# Minibinder substitutions against an Aureimonas leprariae transmembrane protein

The target is a transmembrane protein from Aureimonas leprariae, or possibly one domain of it.

Target sequence: MVRRIGTAFGAASVVVGGLWAVYEYRSSEEGERTKYTLQMIEDWETKGYRVAYGELREAYASFLASLSETDRSTAASIIQGRANLLANFARRMGEDPKKRDQIREVVYFFNRLGLCEGSGVCSHETTAVFFDDTVRTFVEVFQPYIDTHFASLPGSRTTVSDLSRRLDADR

Starting binder sequence: MSEEEKAAKKKRLAKIDAKERKIAAKYFADPRERRRRSGGKLSKEDRKELYKEFKKVNEEMEKLNEEEKEIEAED

Modelled complex:
Amino acid sequence: MVRRIGTAFGAASVVVGGLWAVYEYRSSEEGERTKYTLQMIEDWETKGYRVAYGELREAYASFLASLSETDRSTAASIIQGRANLLANFARRMGEDPKKRDQIREVVYFFNRLGLCEGSGVCSHETTAVFFDDTVRTFVEVFQPYIDTHFASLPGSRTTVSDLSRRLDADR
Amino acid sequence: MSEEEKAAKKKRLAKIDAKERKIAAKYFADPRERRRRSGGKLSKEDRKELYKEFKKVNEEMEKLNEEEKEIEAED
Repeated sequence: MVRRIGTAFGAASVVVGGLWAVYEYRSSEEGERTKYTLQMIEDWETKGYRVAYGELREAYASFLASLSETDRSTAASIIQGRANLLANFARRMGEDPKKRDQIREVVYFFNRLGLCEGSGVCSHETTAVFFDDTVRTFVEVFQPYIDTHFASLPGSRTTVSDLSRRLDADR
Repeated sequence: MSEEEKAAKKKRLAKIDAKERKIAAKYFADPRERRRRSGGKLSKEDRKELYKEFKKVNEEMEKLNEEEKEIEAED
């Protein structure tokens, strides 16, 4: 009797403590930053940005698949060969109006994400967990395009690079 | 497109970029303020105001981005 009553009170205390911890997390300053970051993630998922990004990755994969073995080997083993490959890819993307639009939309999203993360409104940690690989991969492939097609808009050009750098600092 | 049209287009885009830089500078010009916002030292009321402010900024940035897109498409 006494032992079972004590066990019931102990179990109730664990449940109440667990619910209080969840409430405190949701009310915490980091919890609020995470909530706003999840809204940015939802925009990424639902407003066509993830689809645009995926199609850009497929375009790059198709471009690589179209290369000769010599060109692929040169790009893999020589820094200047990789730079020339990416410049050629950037030129091809610039010739396609749909690809230009897709790159622009993704850059604009990353600019707003960078403002959110850099202002402290978004969670740096949640942004990094979800977007670090995504932003890094985008910059590694599309930086030559950004450098040439956003040359007159230096704010847009530097914001994506700065975001990538800030997210990489946690590695 | 004529050289005059290219120059006018470039000036229009530069004007929008200047607005974008001005907006971004509000949040990045002062490292101490950026650390305060990121470091978790805001009251609940101050954080609500920050979110309201950022919502307006994000909407303004989206409008500027759409305007840039429209100007670029005028070829």

Nothing here was measured: all structures and binding effects are computed predictions.

## Variant 1

Problem: Does A24N+P31Y+K55D leave the predicted affinity of the starting binder, our first baseline, intact?

Solution: No, predicted affinity rises sharply, and this becomes the baseline. In binder helix 1, N24 hydrogen-bonds to target T159, where alanine only grazed target L115, and Y31 packs against target S119. In helix 2, D55 packs against and hydrogen-bonds to target Y36. Neither P31 nor K55 had a steady partner, so these additions plausibly help, though the pose also shifts and no single substitution can be credited.

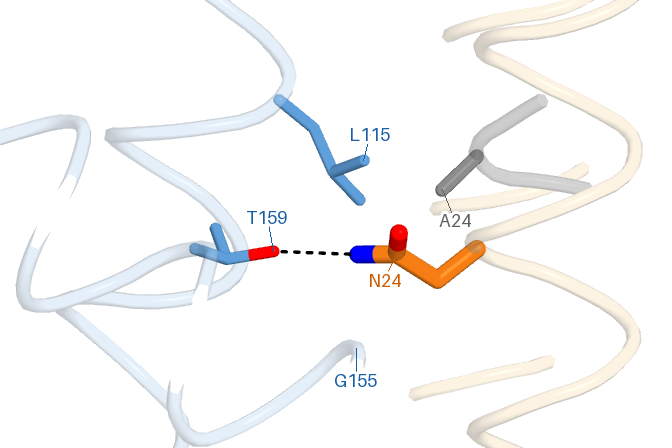
A24N near target L115, G155 and T159, with the old side chain gray, the new one orange and target residues blue. Each close-up shows one of several predicted models, with close polar atoms joined by dashes; the text follows the consensus of the predictions, so the two can differ.

## Variant 2

Problem: Is predicted binding stronger or weaker than the baseline's with F28N+L50A?

Solution: Much weaker in the model. F28 in helix 1 covers target L115 and G118, while L50 in helix 2 rests against target S119 and V121. Their smaller replacements only brush L115 and V121, probably leaving this largely nonpolar patch poorly covered.

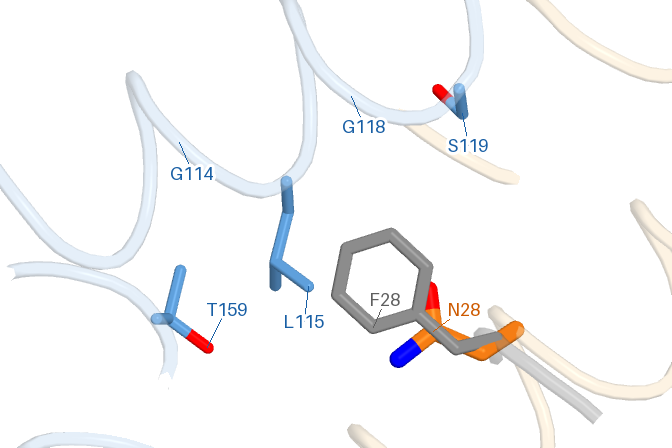
F28N near target L115, G118 and S119.

## Variant 3

Problem: Report the expected binding outcome of F28I+Y51F+E72F relative to the baseline.

Solution: Likely severely impaired. I28 keeps target L115 but loses G118. In helix 2, F51 retains tyrosine's packing partners, and F72 trades a salt bridge with target R100 for packing. Binder L50 also loses its contacts, so the cause is hard to isolate.

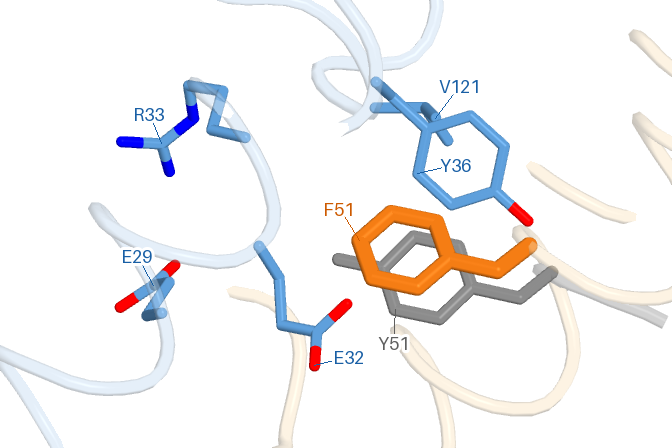
Y51F near target E32, Y36 and V121.

## Variant 4

Problem: True or false: K41I+R47Y+M61V is predicted to bind less tightly than the baseline.

Solution: True, by a wide predicted margin, and no reliable pose emerges. Loop residue K41 and helix 2 residue M61 make only glancing contacts in the baseline. R47, also in helix 2, forms a salt bridge with target E29, so removing its charge is one possible cause.

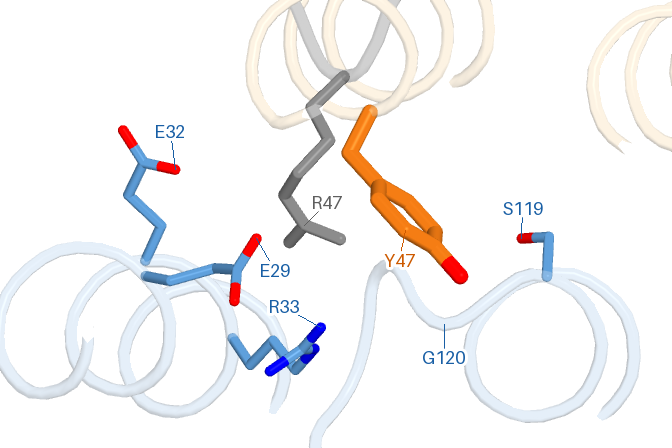
R47Y, overlaid on the baseline's pose, near target E29, E32 and R33.

## Variant 5

Problem: Which way does predicted affinity move with N24P+R47H?

Solution: Steeply downward, by prediction. P24 packs against target L115 but loses the hydrogen bond to T159, and proline may distort helix 1. The shorter, mostly neutral H47 gives up the salt bridge with target E29.

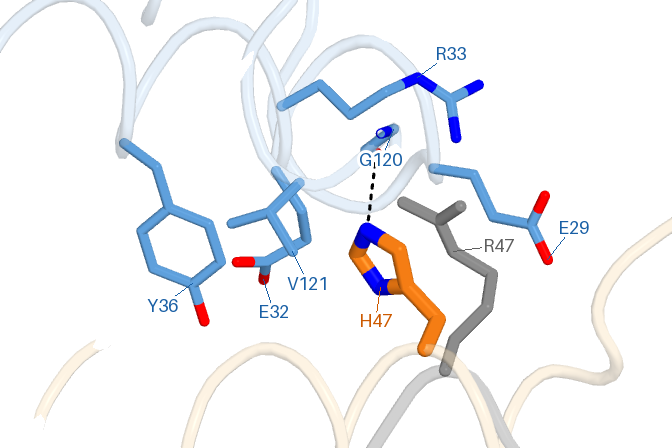
R47H near target E29, R33 and G120.

## Variant 6

Problem: Suppose the binder carries R21Y+F28Q+K41F. Gain, loss or no real change in predicted binding?

Solution: A predicted loss. In helix 1, Y21 packs against target P154 and G155 but lacks arginine's hydrogen bond to the target S152 backbone. Q28 loses target G118. F41 adds packing against target Y25, apparently too little to compensate.

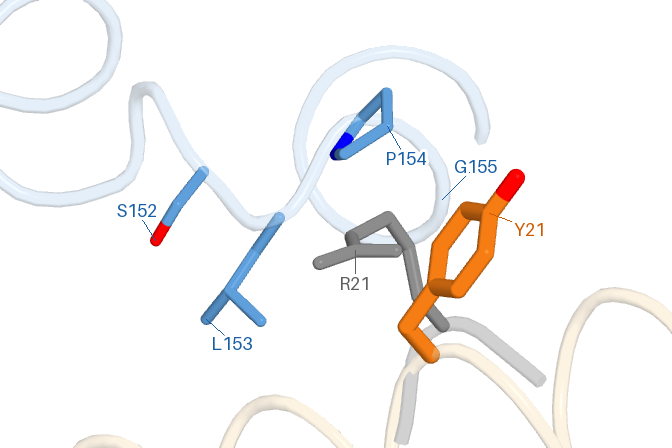
R21Y near target S152, P154 and G155.

## Variant 7

Problem: Does A25L+Y51R leave predicted affinity intact?

Solution: No, predicted affinity increases, making this the baseline. R51 preserves tyrosine's packing against target E32, Y36 and V121 and adds a salt bridge with E29. A long chain with a positive tip seems to suit this acidic edge. Position 25 in helix 1 has no steady contact either way, though leucine could contribute indirectly.

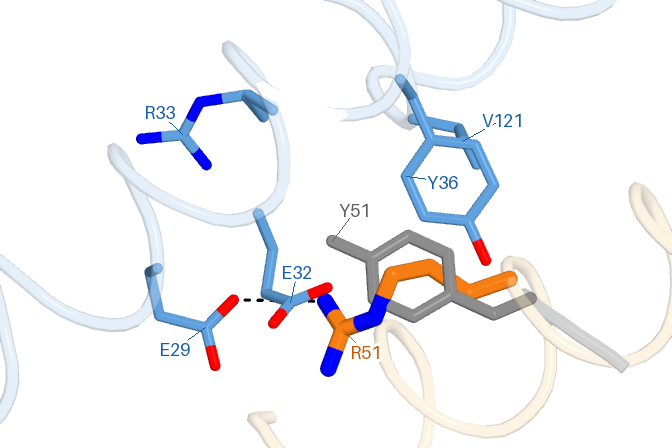
Y51R near target E29, E32, Y36 and V121.

## Variant 8

Problem: Choose the word for predicted binding with R21H+K69E: stronger or weaker?

Solution: Weaker, and greatly so in the model. H21 packs against target G155, which arginine now only skims. In helix 2, K69E replaces a salt bridge to target E105 with a negative charge near D101 and E105, probably causing repulsion. The pose shifts, and binder N24 loses its hydrogen bond.

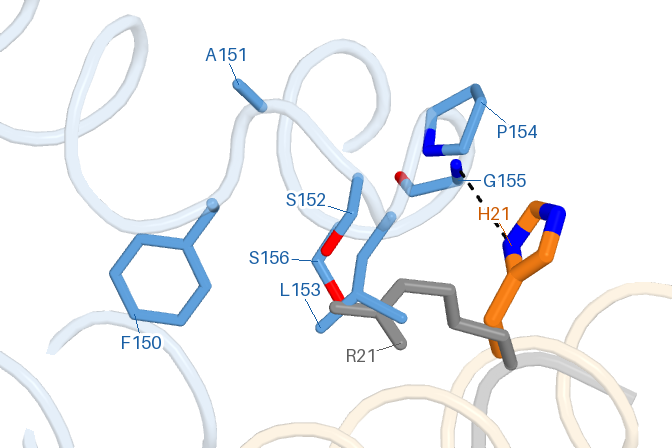
R21H near target P154, G155 and S156.

## Variant 9

Problem: How is Y27F+L42R+R51A expected to compare with the baseline?

Solution: Binding is likely far poorer. In helix 1, F27 keeps its packing but lacks the hydroxyl that bonds to target S119. In the loop, R42 brings positive charge near target R33. A51 loses the salt bridge to target E29 and packing against E32. Any of these could hurt.

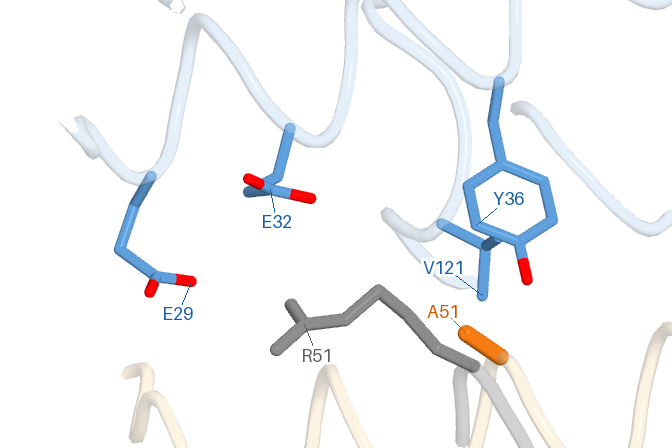
R51A near target E29, E32, Y36 and V121.

## Variant 10

Problem: True or false: Y27Q+K44R lowers predicted affinity.

Solution: True, predicted affinity falls heavily, and the binder cannot be placed with confidence. Baseline Y27 lies against target L115 and S119, and K44 in helix 2 against target Y25. Since K44R conserves charge, losing the ring at 27 is the likelier cause.

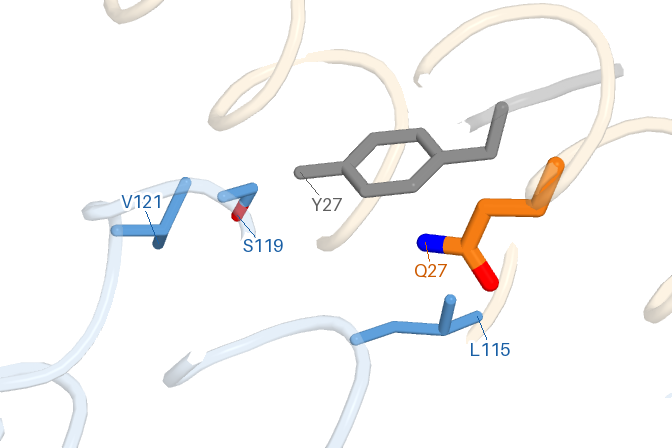
Y27Q near target L115, S119 and V121.

## Variant 11

Problem: In which direction does R21E+N65H move predicted affinity?

Solution: The prediction moves upward, and this becomes the baseline. Where arginine only skimmed target G155, E21 packs along L153, P154 and G155 and hydrogen-bonds to the G155 and S156 backbone and the S156 side chain. A carboxylate is well suited to accepting such bonds. In helix 2, H65 keeps asparagine's hydrogen bond to target E105 and packing against Y108, and adds packing against E105. Both may contribute.

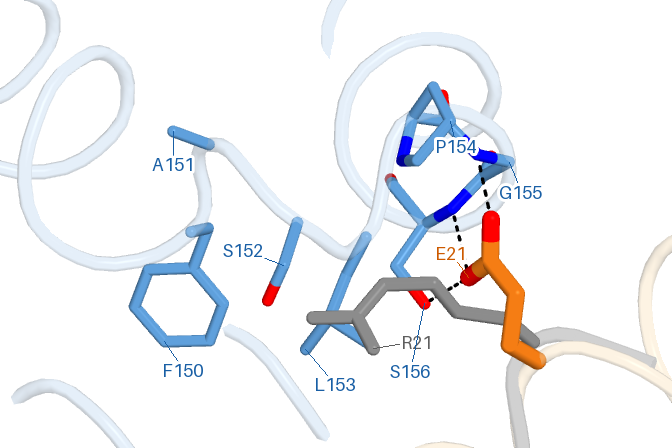
R21E near target L153, P154, G155 and S156.

## Variant 12

Problem: Say E20Q+E62H is introduced. Predicted gain, loss or no real change?

Solution: No real change is predicted, so the baseline stays. Q20 in helix 1 loses only a faint contact with target Y108. H62 in helix 2 keeps its backbone hydrogen bond to Y108 but drops salt bridges with target K47 and R112. Relieving repulsion from target D43 may offset that.

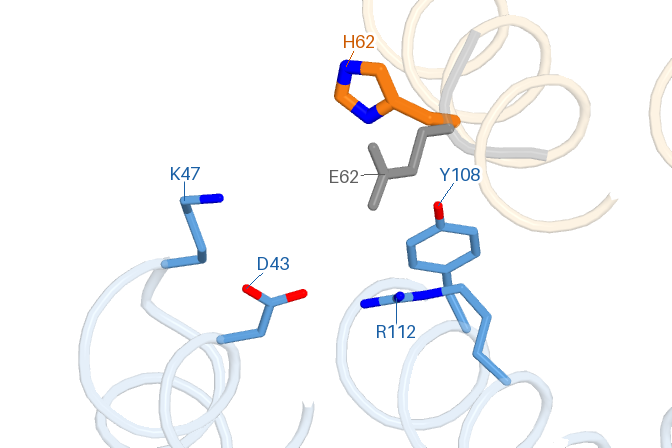
E62H near target D43, K47, Y108 and R112.

## Variant 13

Problem: Does predicted affinity stay intact with F28H+D55R?

Solution: Yes, predicted affinity holds, and the baseline stays. H28 loses target G118 but keeps a ring against L115 and hydrogen-bonds to T159. R55, like aspartate, packs against and hydrogen-bonds to target Y36, suggesting that this bond matters more than charge.

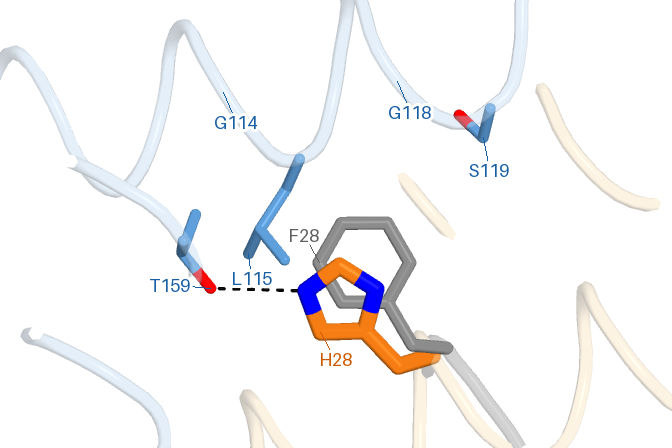
F28H near target L115, G118 and T159.

## Variant 14

Problem: Stronger or weaker: what is predicted for F28S+Y31N+D55M?

Solution: Weaker binding is predicted. Small S28 gives up phenylalanine's packing against target L115, G118 and T159, and M55 loses the hydrogen bond to target Y36. N31 still contacts target S119, making the other two substitutions likelier causes.

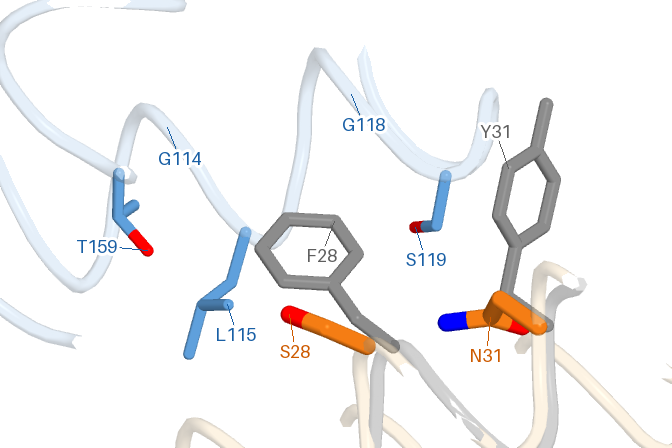
F28S+Y31N near target L115, G118, S119 and T159.

## Variant 15

Problem: State the expected effect of Y27I+R47Y+E62D on binding.

Solution: Likely a large drop. I27 loses target L115 and the hydrogen bond to S119. Y47 gains packing and a hydrogen bond to the target V121 backbone but forfeits the E29 salt bridge. The shorter D62 loses both salt bridges, though variant 12 tolerates that, pointing toward positions 27 and 47.

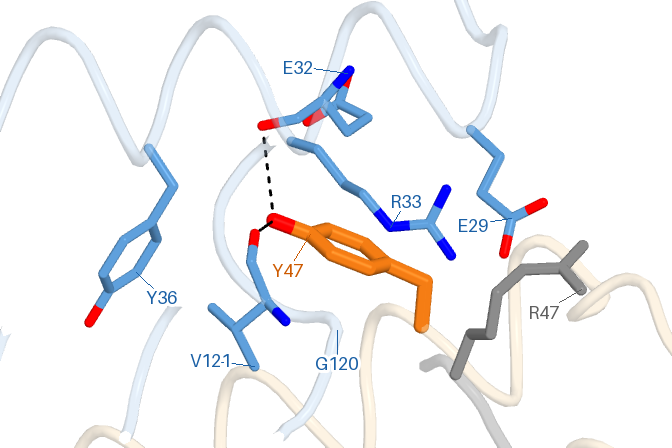
R47Y near target E29, E32, R33 and V121.

## What the target wants

Variant 11 is the best design, predicted to bind far better than the start, with a confidently modelled interface. It carries R21E+A24N+A25L+P31Y+Y51R+K55D+N65H.

Final binder sequence: MSEEEKAAKKKRLAKIDAKEEKINLKYFADYRERRRRSGGKLSKEDRKELRKEFDKVNEEMEKLHEEEKEIEAED

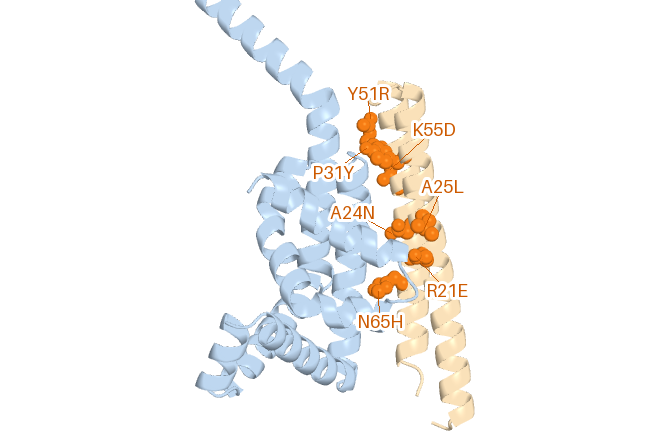
The final complex, with the target pale blue, the binder pale orange and side chains that differ from the start as orange spheres.

Substitutions always came in groups, so preferences at single positions are inferences. The predictions favor covering the target patch around L115, S119 and V121 with binder Y27, an aromatic ring at 28 (phenylalanine, or possibly histidine), L50 and the untested F54. Around it, they favor arginines at binder 47 and 51 facing target E29, and hydrogen-bonding side chains: E21 for target G155 and S156, N24 for T159, aspartate or arginine at 55 for Y36, and H65 for E105. Binder positions 20 and 62 appear more tolerant.

The predictions argue against replacing Y27 or R47, removing the ring at 28, shrinking 50 or 51, putting proline at 24, and placing like charges together, as with binder E69 beside target E105 or binder R42 beside target R33.